# Remodelling a minibinder against an Acinetobacter RelE/ParE toxin

The target was a type II toxin-antitoxin system RelE/ParE family toxin from an unclassified Acinetobacter.

Target sequence: MNDTYQVVYSIEAEQDLVEILVYGIQTWGEVQAESFYLDMQSKIETLKTQPHRVCEKQLSNGRKVRDFMLLDTPYRAPFIIDQKKQQVIILRILRTERIFKD

Starting binder: SKSKKIRKLAIELIEKNIKKVEKMLKKLSKKKDDDDFDEFLEVFFEISGIDGDENWYEAAISELKDMYKKLKKDLKFLKKEQ

Co-folded model of the target and the binder:
């Protein structure tokens, strides 16, 4: 509970970040894209402490993930905790309504 | 666009990710499984909805190749504009 975790990103999550950043540059311009990118990073970094506060949900394959909502953004960051390495592993950064509205 | 700082950051991130994707493609091409990586890929496929049930290995390669292509396209876009 008082432990600090290293937040690490999967290659898929890193790709999601790049796409969000490039989209922001194309759509809002560089200043607004930078502000949004830093805000998202700051929210994800809060998982360094007490990442267990985000409840698990069980996937169809029996694995459990934690679905972190990035407050005041249209994004969520599903993650898992590797307790042995003390890492929070960010699996993706996805739009919150993507599955339901596409 | 006014800020070269974030454009430079985006280019650096893309170049880093290109190297990672190239390394992963090489690893997957030579070695079929890695316990930690395979478990991560299984979760990834379930979350992303990638339907590669019989040939997940080939689906992962295809996904990484698509990521590579998009990274190259984004890099060209960012380097072209001032």
């Amino acid at each position: 509970m008082n432990d600090t975790y290293q937040v690490v990103y999967s290659i898929e999550a890193e790709q999601d970040l790049v796409e969000i950043l490039v989209y922001g540059i194309q759509t809002w311009g560089e200043v607004q894209a930078e502000s949004f990118y830093l805000d998202m990073q700051s929210k994800i970094e809060t998982l360094k402490t007490q990442p267990h506060r985000v409840c698990e949900k069980q996937l169809s394959n029996g694995r459990k993930v934690r679905d972190f909502m990035l407050l005041d953004t249209p994004y969520r960051a599903p993650f898992i905790i590797d307790q042995k390495k003390q890492q929070v592993i960010i699996l993706r950064i996805l739009r919150t309504e993507r599955i339901f509205k596409d | 666009s006014k800020s070269k700082k974030i454009r430079k950051l985006a280019i650096e991130l893309i170049e880093k990710n290109i190297k990672k994707v190239e390394k992963m493609l090489k690893k997957l091409s030579k070695k079929k499984d890695d316990d930690d990586f395979d478990e991560f890929l299984e979760v990834f496929f379930e979350i992303s909805g990638i339907d590669g049930d019989e040939n997940w290995y080939e689906a992962a390669i295809s996904e990484l190749k698509d990521m590579y292509k998009k990274l190259k396209k984004d890099l060209k876009f960012l380097k072209k504009e001032q």

All structures and binding changes here were computed, not measured.

## Round 1

Due to valine in place of Leu71 and alanine in place of Leu41, the binder's predicted interaction was undermined. Leu71, in helix 3, had rested against target Gln15, which the shorter valine hardly reached. Position 41, in helix 2, made no lasting contact either way. The starting design remained the parent.

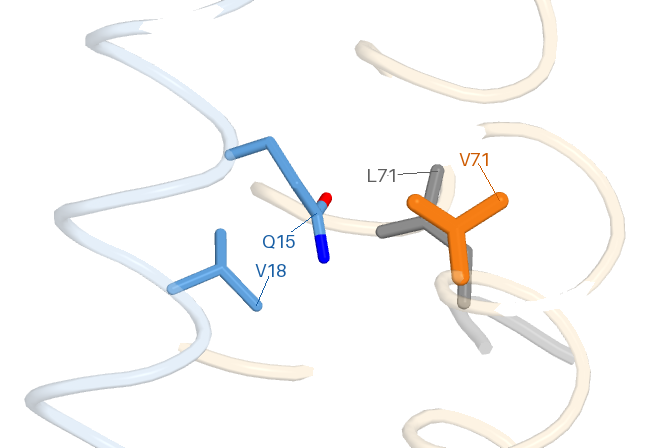
Valine in place of Leu71 near target Gln15 and Val18, with the old side chain gray, the new one orange and target residues blue. Throughout, dashed lines are the polar contacts of just the one model drawn; a bond that most other predictions lack is treated as absent in the text.

## Round 2

With arginine in place of Lys5 and tryptophan in place of Phe77, predicted binding was stronger than for the parent. In helix 1, Arg5 formed a salt bridge with target Glu34, where lysine had found no steady partner. In helix 3, the larger tryptophan ring kept phenylalanine's contact with target Gln26 and added Ile25. Either could have helped, and both were carried forward.

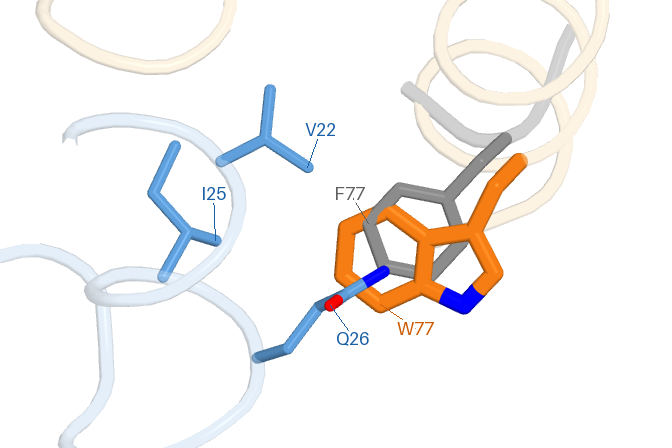
Tryptophan in place of Phe77, with target Val22, Ile25 and Gln26.

## Round 3

Engineered into the parent, phenylalanine in place of Leu13, threonine in place of Glu63 and aspartate in place of Leu71 loosened predicted binding. Phe13 settled against target Leu17 and Val18, where leucine had only skimmed the surface, and Thr63 removed a negative charge near target Glu12. Asp71 traded packing against target Gln15 for a hydrogen bond to it. Putting a charge at this packed site may have outweighed the apparent gains. The parent stayed.

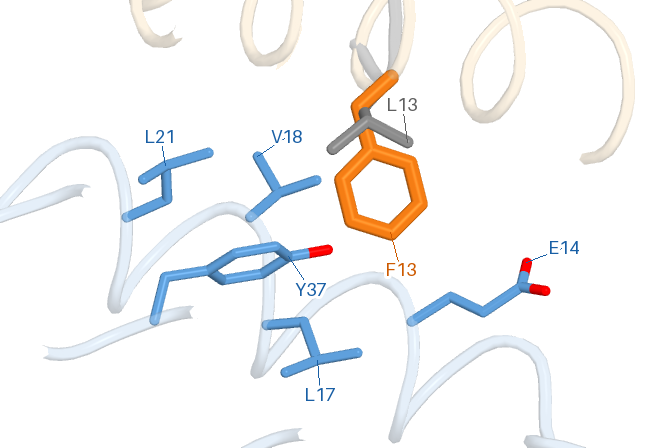
Phenylalanine in place of Leu13, with target Glu14, Leu17, Val18, Leu21 and Tyr37.

## Round 4

Due to tryptophan in place of both Leu13 and Ile14, and tyrosine in place of Phe44, the predicted interaction was severely undermined. Ile14 had lain against target Val18, while Phe44 had grazed target Glu12. The variant could not be placed reliably, so its contacts were unknown, though adjacent tryptophans may have crowded helix 1 off the target. It was discarded.

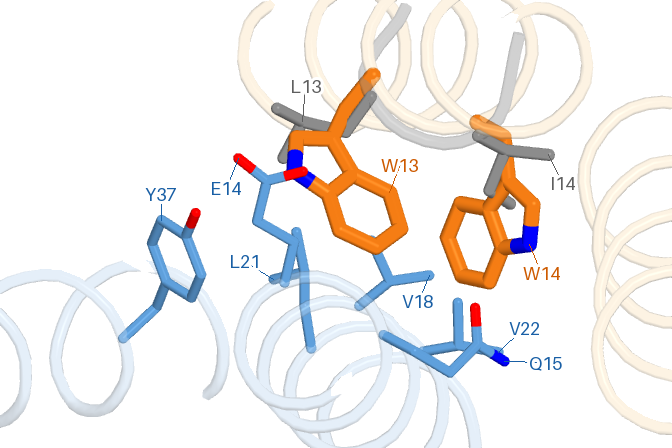
Tryptophans in place of Leu13 and Ile14, overlaid on the parent's pose, with target Glu14, Gln15, Val18, Leu21, Val22 and Tyr37.

## Round 5

With tyrosine in place of Arg7, histidine in place of Phe40 and valine in place of Met67, predicted binding was weaker. Tyr7 reached target Ile25 but reduced the salt bridge with target Glu30 to a hydrogen bond. Position 40 left target Ile11 and Glu12 for Ile80 and Ile89, and the shorter Val67 kept target Gln15 but lost Glu12. New contacts elsewhere apparently did not compensate, and the parent stayed.

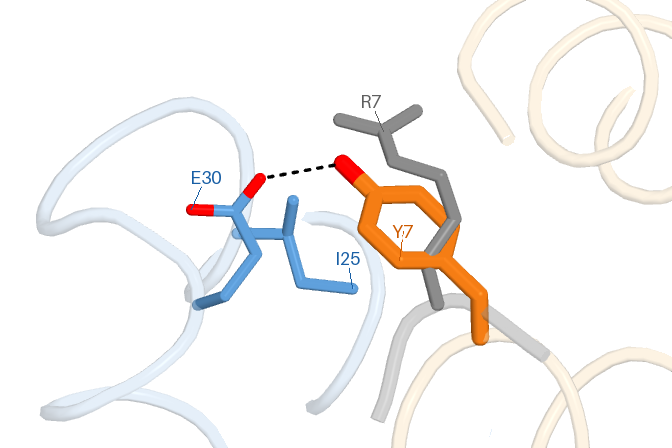
Tyrosine in place of Arg7, with target Ile25 and Glu30.

## Round 6

Engineered into the parent, glycine in place of Ala10, proline in place of Gly49 and isoleucine in place of Leu78 roughly preserved predicted binding. Without its methyl group, position 10 nearly lost target Leu21. Loop position 49 still only brushed target Asn61, as position 78 did target Ile25. Gains elsewhere, including binder Trp77 against target Val22, may have offset the loss. None of the mutations was kept.

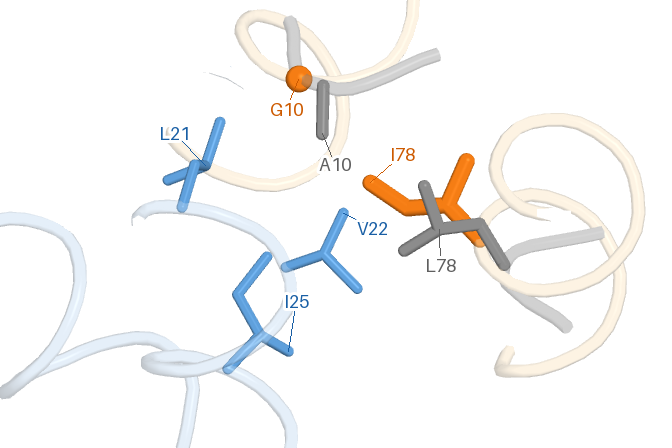
Glycine in place of Ala10 and isoleucine in place of Leu78, with target Leu21, Val22 and Ile25.

## Round 7

After histidine was put in place of Ile6 and aspartate in place of Glu63, the predicted interaction was essentially undisturbed. His6 kept target Glu30 and exchanged Leu21 and Glu34 for Val31. Binder Arg5 lost its salt bridge, but binder Leu9 took up target Leu21 and Glu34, perhaps compensating. Asp63 still held a negative charge near target Glu12. The parent was retained.

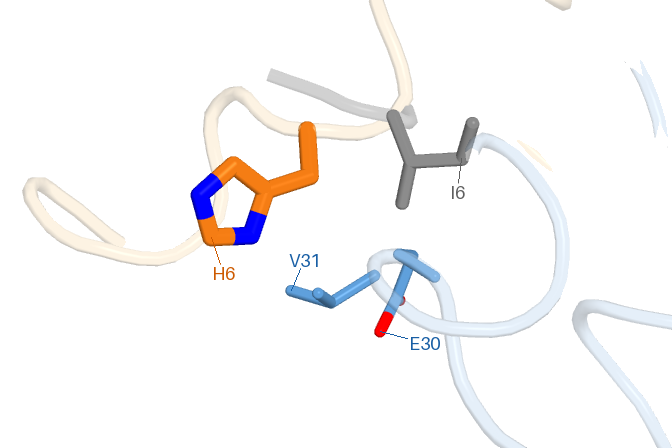
Histidine in place of Ile6, with target Glu30 and Val31 and the parent overlaid on the new pose.

## Round 8

With arginine in place of Leu13, phenylalanine in place of Leu71 and asparagine in place of Asp74, predicted binding was stronger. Where leucine had made glancing contact, Arg13 lay along target Leu17, formed a salt bridge with target Glu14 and hydrogen-bonded to target Tyr37. Arginine's long stem and charged tip suit such a mixed surface.

Phe71 spread beyond target Gln15 to Ile11, Glu14 and Val18, and neutral Asn74 added target Val18 to Val22. The binder repositioned, and its Lys20 gave up a salt bridge to target Glu14. No mutation could be credited alone, and all were carried into the new parent.

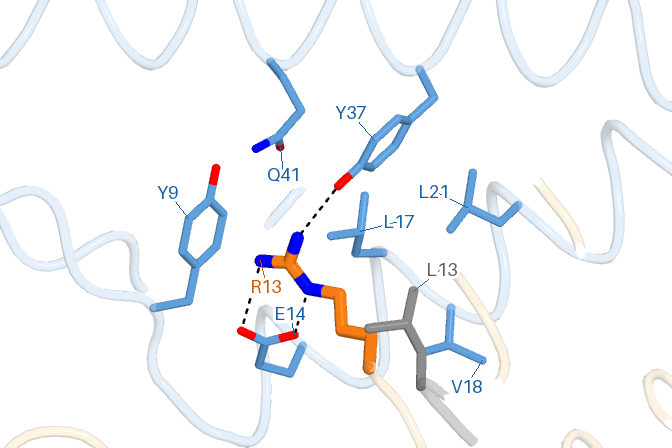
Arginine in place of Leu13, with target Tyr9, Glu14, Leu17, Val18, Leu21, Tyr37 and Gln41.

## Round 9

Engineered into this parent, arginine in place of Lys16 and proline in place of Phe45 loosened predicted binding. Neither position held the target before or after, yet the binder moved. Its Glu39 lost target Ser10 and Ile89, and its Phe40 lost target Ile11. Proline, which cannot donate a backbone hydrogen bond, may have distorted helix 2. The parent stayed.

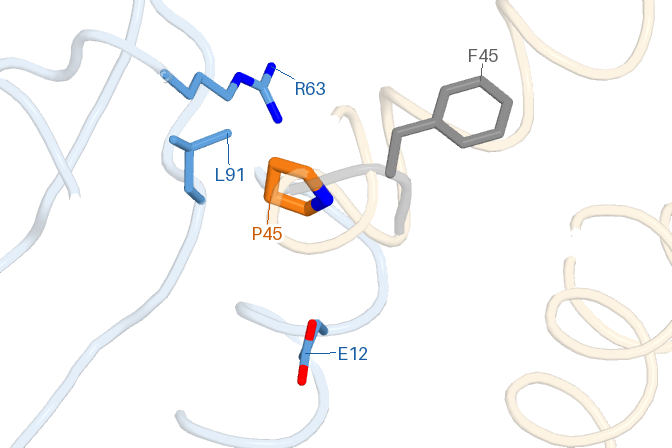
Proline in place of Phe45, with target Glu12, Arg63 and Leu91 and the parent overlaid on the new pose.

## Round 10

Due to threonine in place of Ala10, arginine in place of Lys20 and alanine in place of Ser48, the predicted interaction was undermined. Thr10 and Arg20 firmed up faint contacts with target Leu21 and Ile11 respectively, and Arg20 hydrogen-bonded to the backbone of target Tyr9. Position 48 remained unengaged. However, binder Arg5 lost target Glu34 and binder Ile6 lost target Leu21, possibly a greater cost. The variant was dropped.

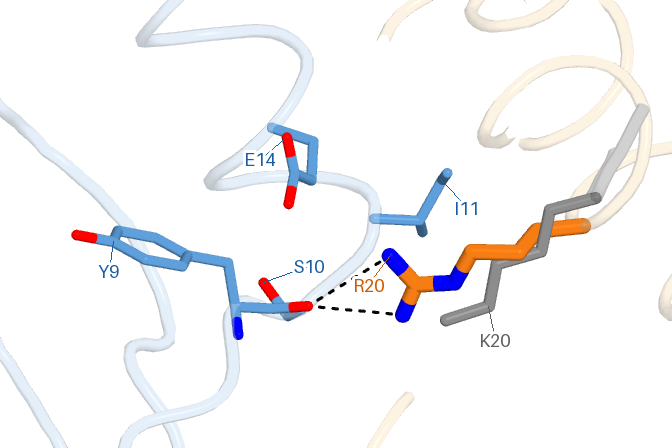
Arginine in place of Lys20, with target Tyr9, Ser10, Ile11 and Glu14.

## Round 11

With proline in place of Phe45 and serine in place of Glu46, predicted binding was weaker. This time Pro45 met target Leu91 and made a backbone hydrogen bond to target Arg63. Glu46 had lain against target Leu59 and Phe100 and hydrogen-bonded to Asn61, whereas the short serine bonded to target Glu12 instead. Binder Glu39 again lost its partners, suggesting a displaced helix 2. The parent stayed.

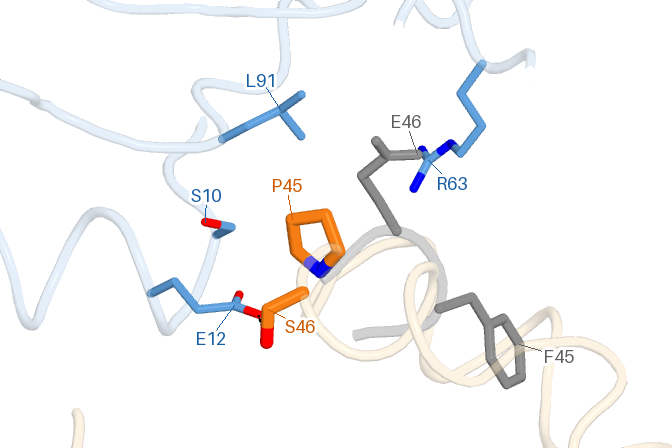
Serine in place of Glu46 and proline in place of Phe45, with target Ser10, Glu12, Arg63 and Leu91 and the parent overlaid on the new pose.

## Round 12

Engineered into the parent, leucine in place of Ile6 and aspartate in place of Glu39 loosened predicted binding. Leu6 gained target Ala33 but let go of Leu21 and Glu30. The shorter Asp39 left target Ser10 and Ile89 for a salt bridge with Lys85, while binder Glu42 lost its bridge to target Arg63. Shape and reach seemed to matter even with the chemistry conserved. Neither mutation was kept.

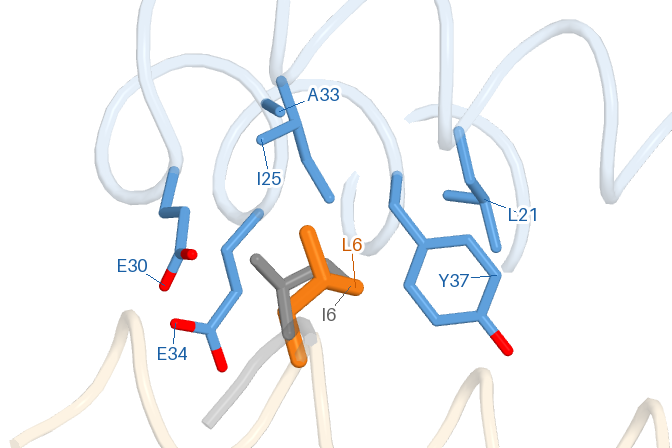
Leucine in place of Ile6, with target Leu21, Ile25, Glu30, Ala33, Glu34 and Tyr37.

## Round 13

Due to proline in place of Asp38 and alanine in place of Ser48, the predicted interaction was undermined. Proline erased the salt bridge to target Lys85, and binder Glu39 and Phe40 also lost contacts. Position 48 still had no steady partner, making the change at 38 the likelier cause. The parent stayed.

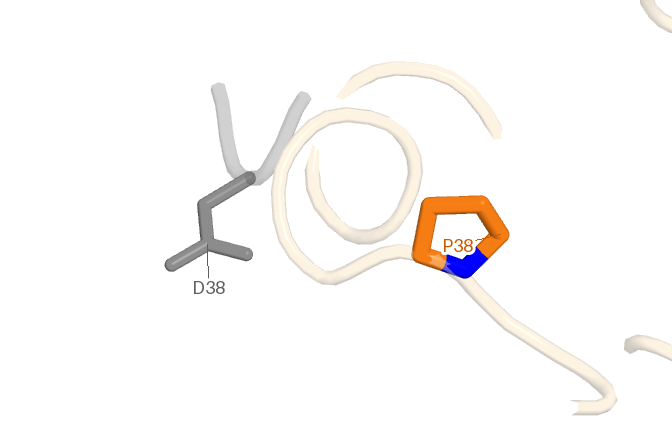
Proline in place of Asp38, with the parent overlaid on the new pose and no target residue near enough to draw.

## Round 14

With arginine in place of Lys8, tyrosine in place of Phe40 and isoleucine in place of Val43, predicted binding was weaker. Position 8 engaged nothing either way. Tyr40 left target Ile11 and Glu12 and only grazed Val8 and Tyr9. Val43 had nestled among target Glu12, Leu91, Arg92 and Phe100, but isoleucine lay against Ser10 and Ile89. The slightly larger side chains may not have fitted, and the variant was dropped.

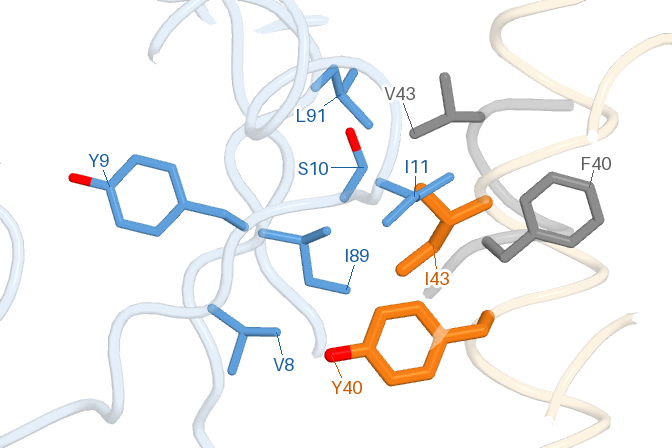
Isoleucine in place of Val43 and tyrosine in place of Phe40, with target Val8, Tyr9, Ser10, Ile11, Ile89 and Leu91 and the parent overlaid on the new pose.

## Round 15

Engineered into the parent, arginine in place of both Asp38 and Phe71 greatly loosened predicted binding. Charge reversal at 38 removed the bridge to target Lys85. Arg71 made polar bonds to target Glu12, Gln15 and the Ile11 backbone, but surrendered much of the ring's packing, including that against target Val18. The binder shifted and its Arg13 lost the bridge to target Glu14. The new bonds apparently could not repay these losses, and the parent stayed.

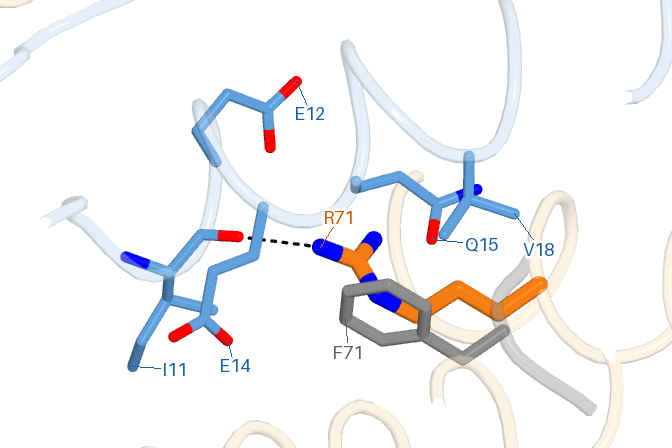
Arginine in place of Phe71, with target Ile11, Glu12, Glu14, Gln15 and Val18.

## Round 16

Due to threonine in place of Ala10, isoleucine in place of Val43 and alanine in place of Ser48, the predicted interaction was undermined. Ile43 again abandoned valine's site for target Ile89, Ala48 remained unengaged, and the binder moved. As in round 10, Thr10 met target Leu21 while binder Ile6 lost it and binder Arg5 lost target Glu34, hinting that threonine displaced its neighbors. The parent stayed.

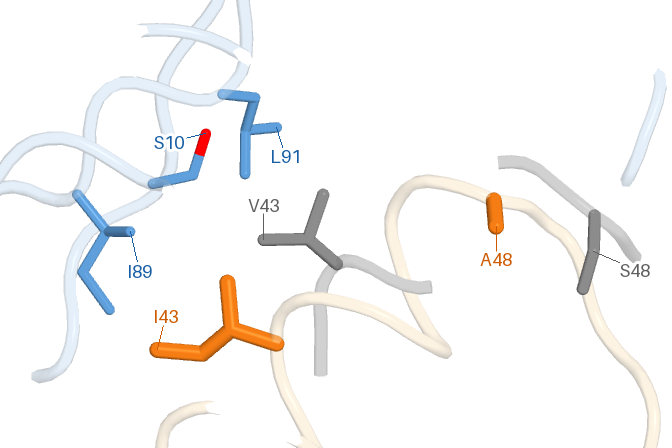
Isoleucine in place of Val43 and alanine in place of Ser48, with target Ser10, Ile89 and Leu91 and the parent overlaid on the new pose.

## What this target wanted from a binder

The best design came from round 8 and combined Arg5, Arg13, Phe71, Asn74 and Trp77. Its modelled interface was confident, and its predicted binding far exceeded that of the starting design.

Final binder: SKSKRIRKLAIERIEKNIKKVEKMLKKLSKKKDDDDFDEFLEVFFEISGIDGDENWYEAAISELKDMYKKFKKNLKWLKKEQ

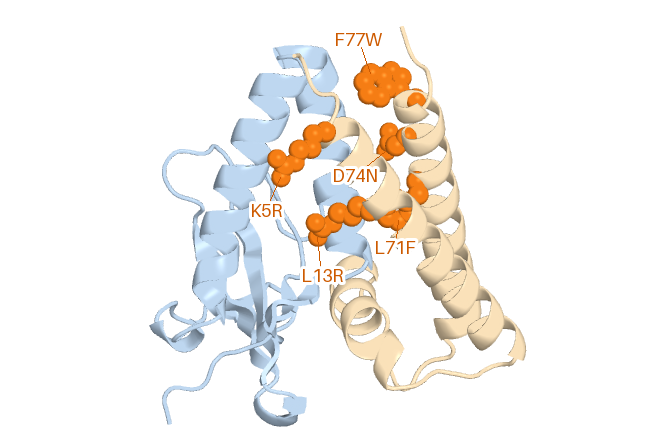
The final complex, with the target pale blue, the binder pale orange and side chains that differ from the start as orange spheres.

In binder helix 1, the predictions favored arginines at 5, 7 and 13, facing target Glu34, Glu30 and Glu14, with isoleucines at 6 and 14 covering the nonpolar surface around target Leu21 and Val18. In helix 3, they favored Met67, aromatic rings at 71 and 77 and neutral Asn74 along the target helix from Ile11 to Gln26. In helix 2, they favored acidic Asp38 and Glu42 opposite target Lys85 and Arg63, the reach of glutamate at 39 and 46, Phe40 against target Ile11, and a compact valine at 43.

Because mutations always came in groups, the warnings were tentative. The predictions disfavored designs with proline in helix 2, paired tryptophans at 13 and 14, threonine at 10, isoleucine at 43, a polar ring at 40, or a small or charged side chain at 71.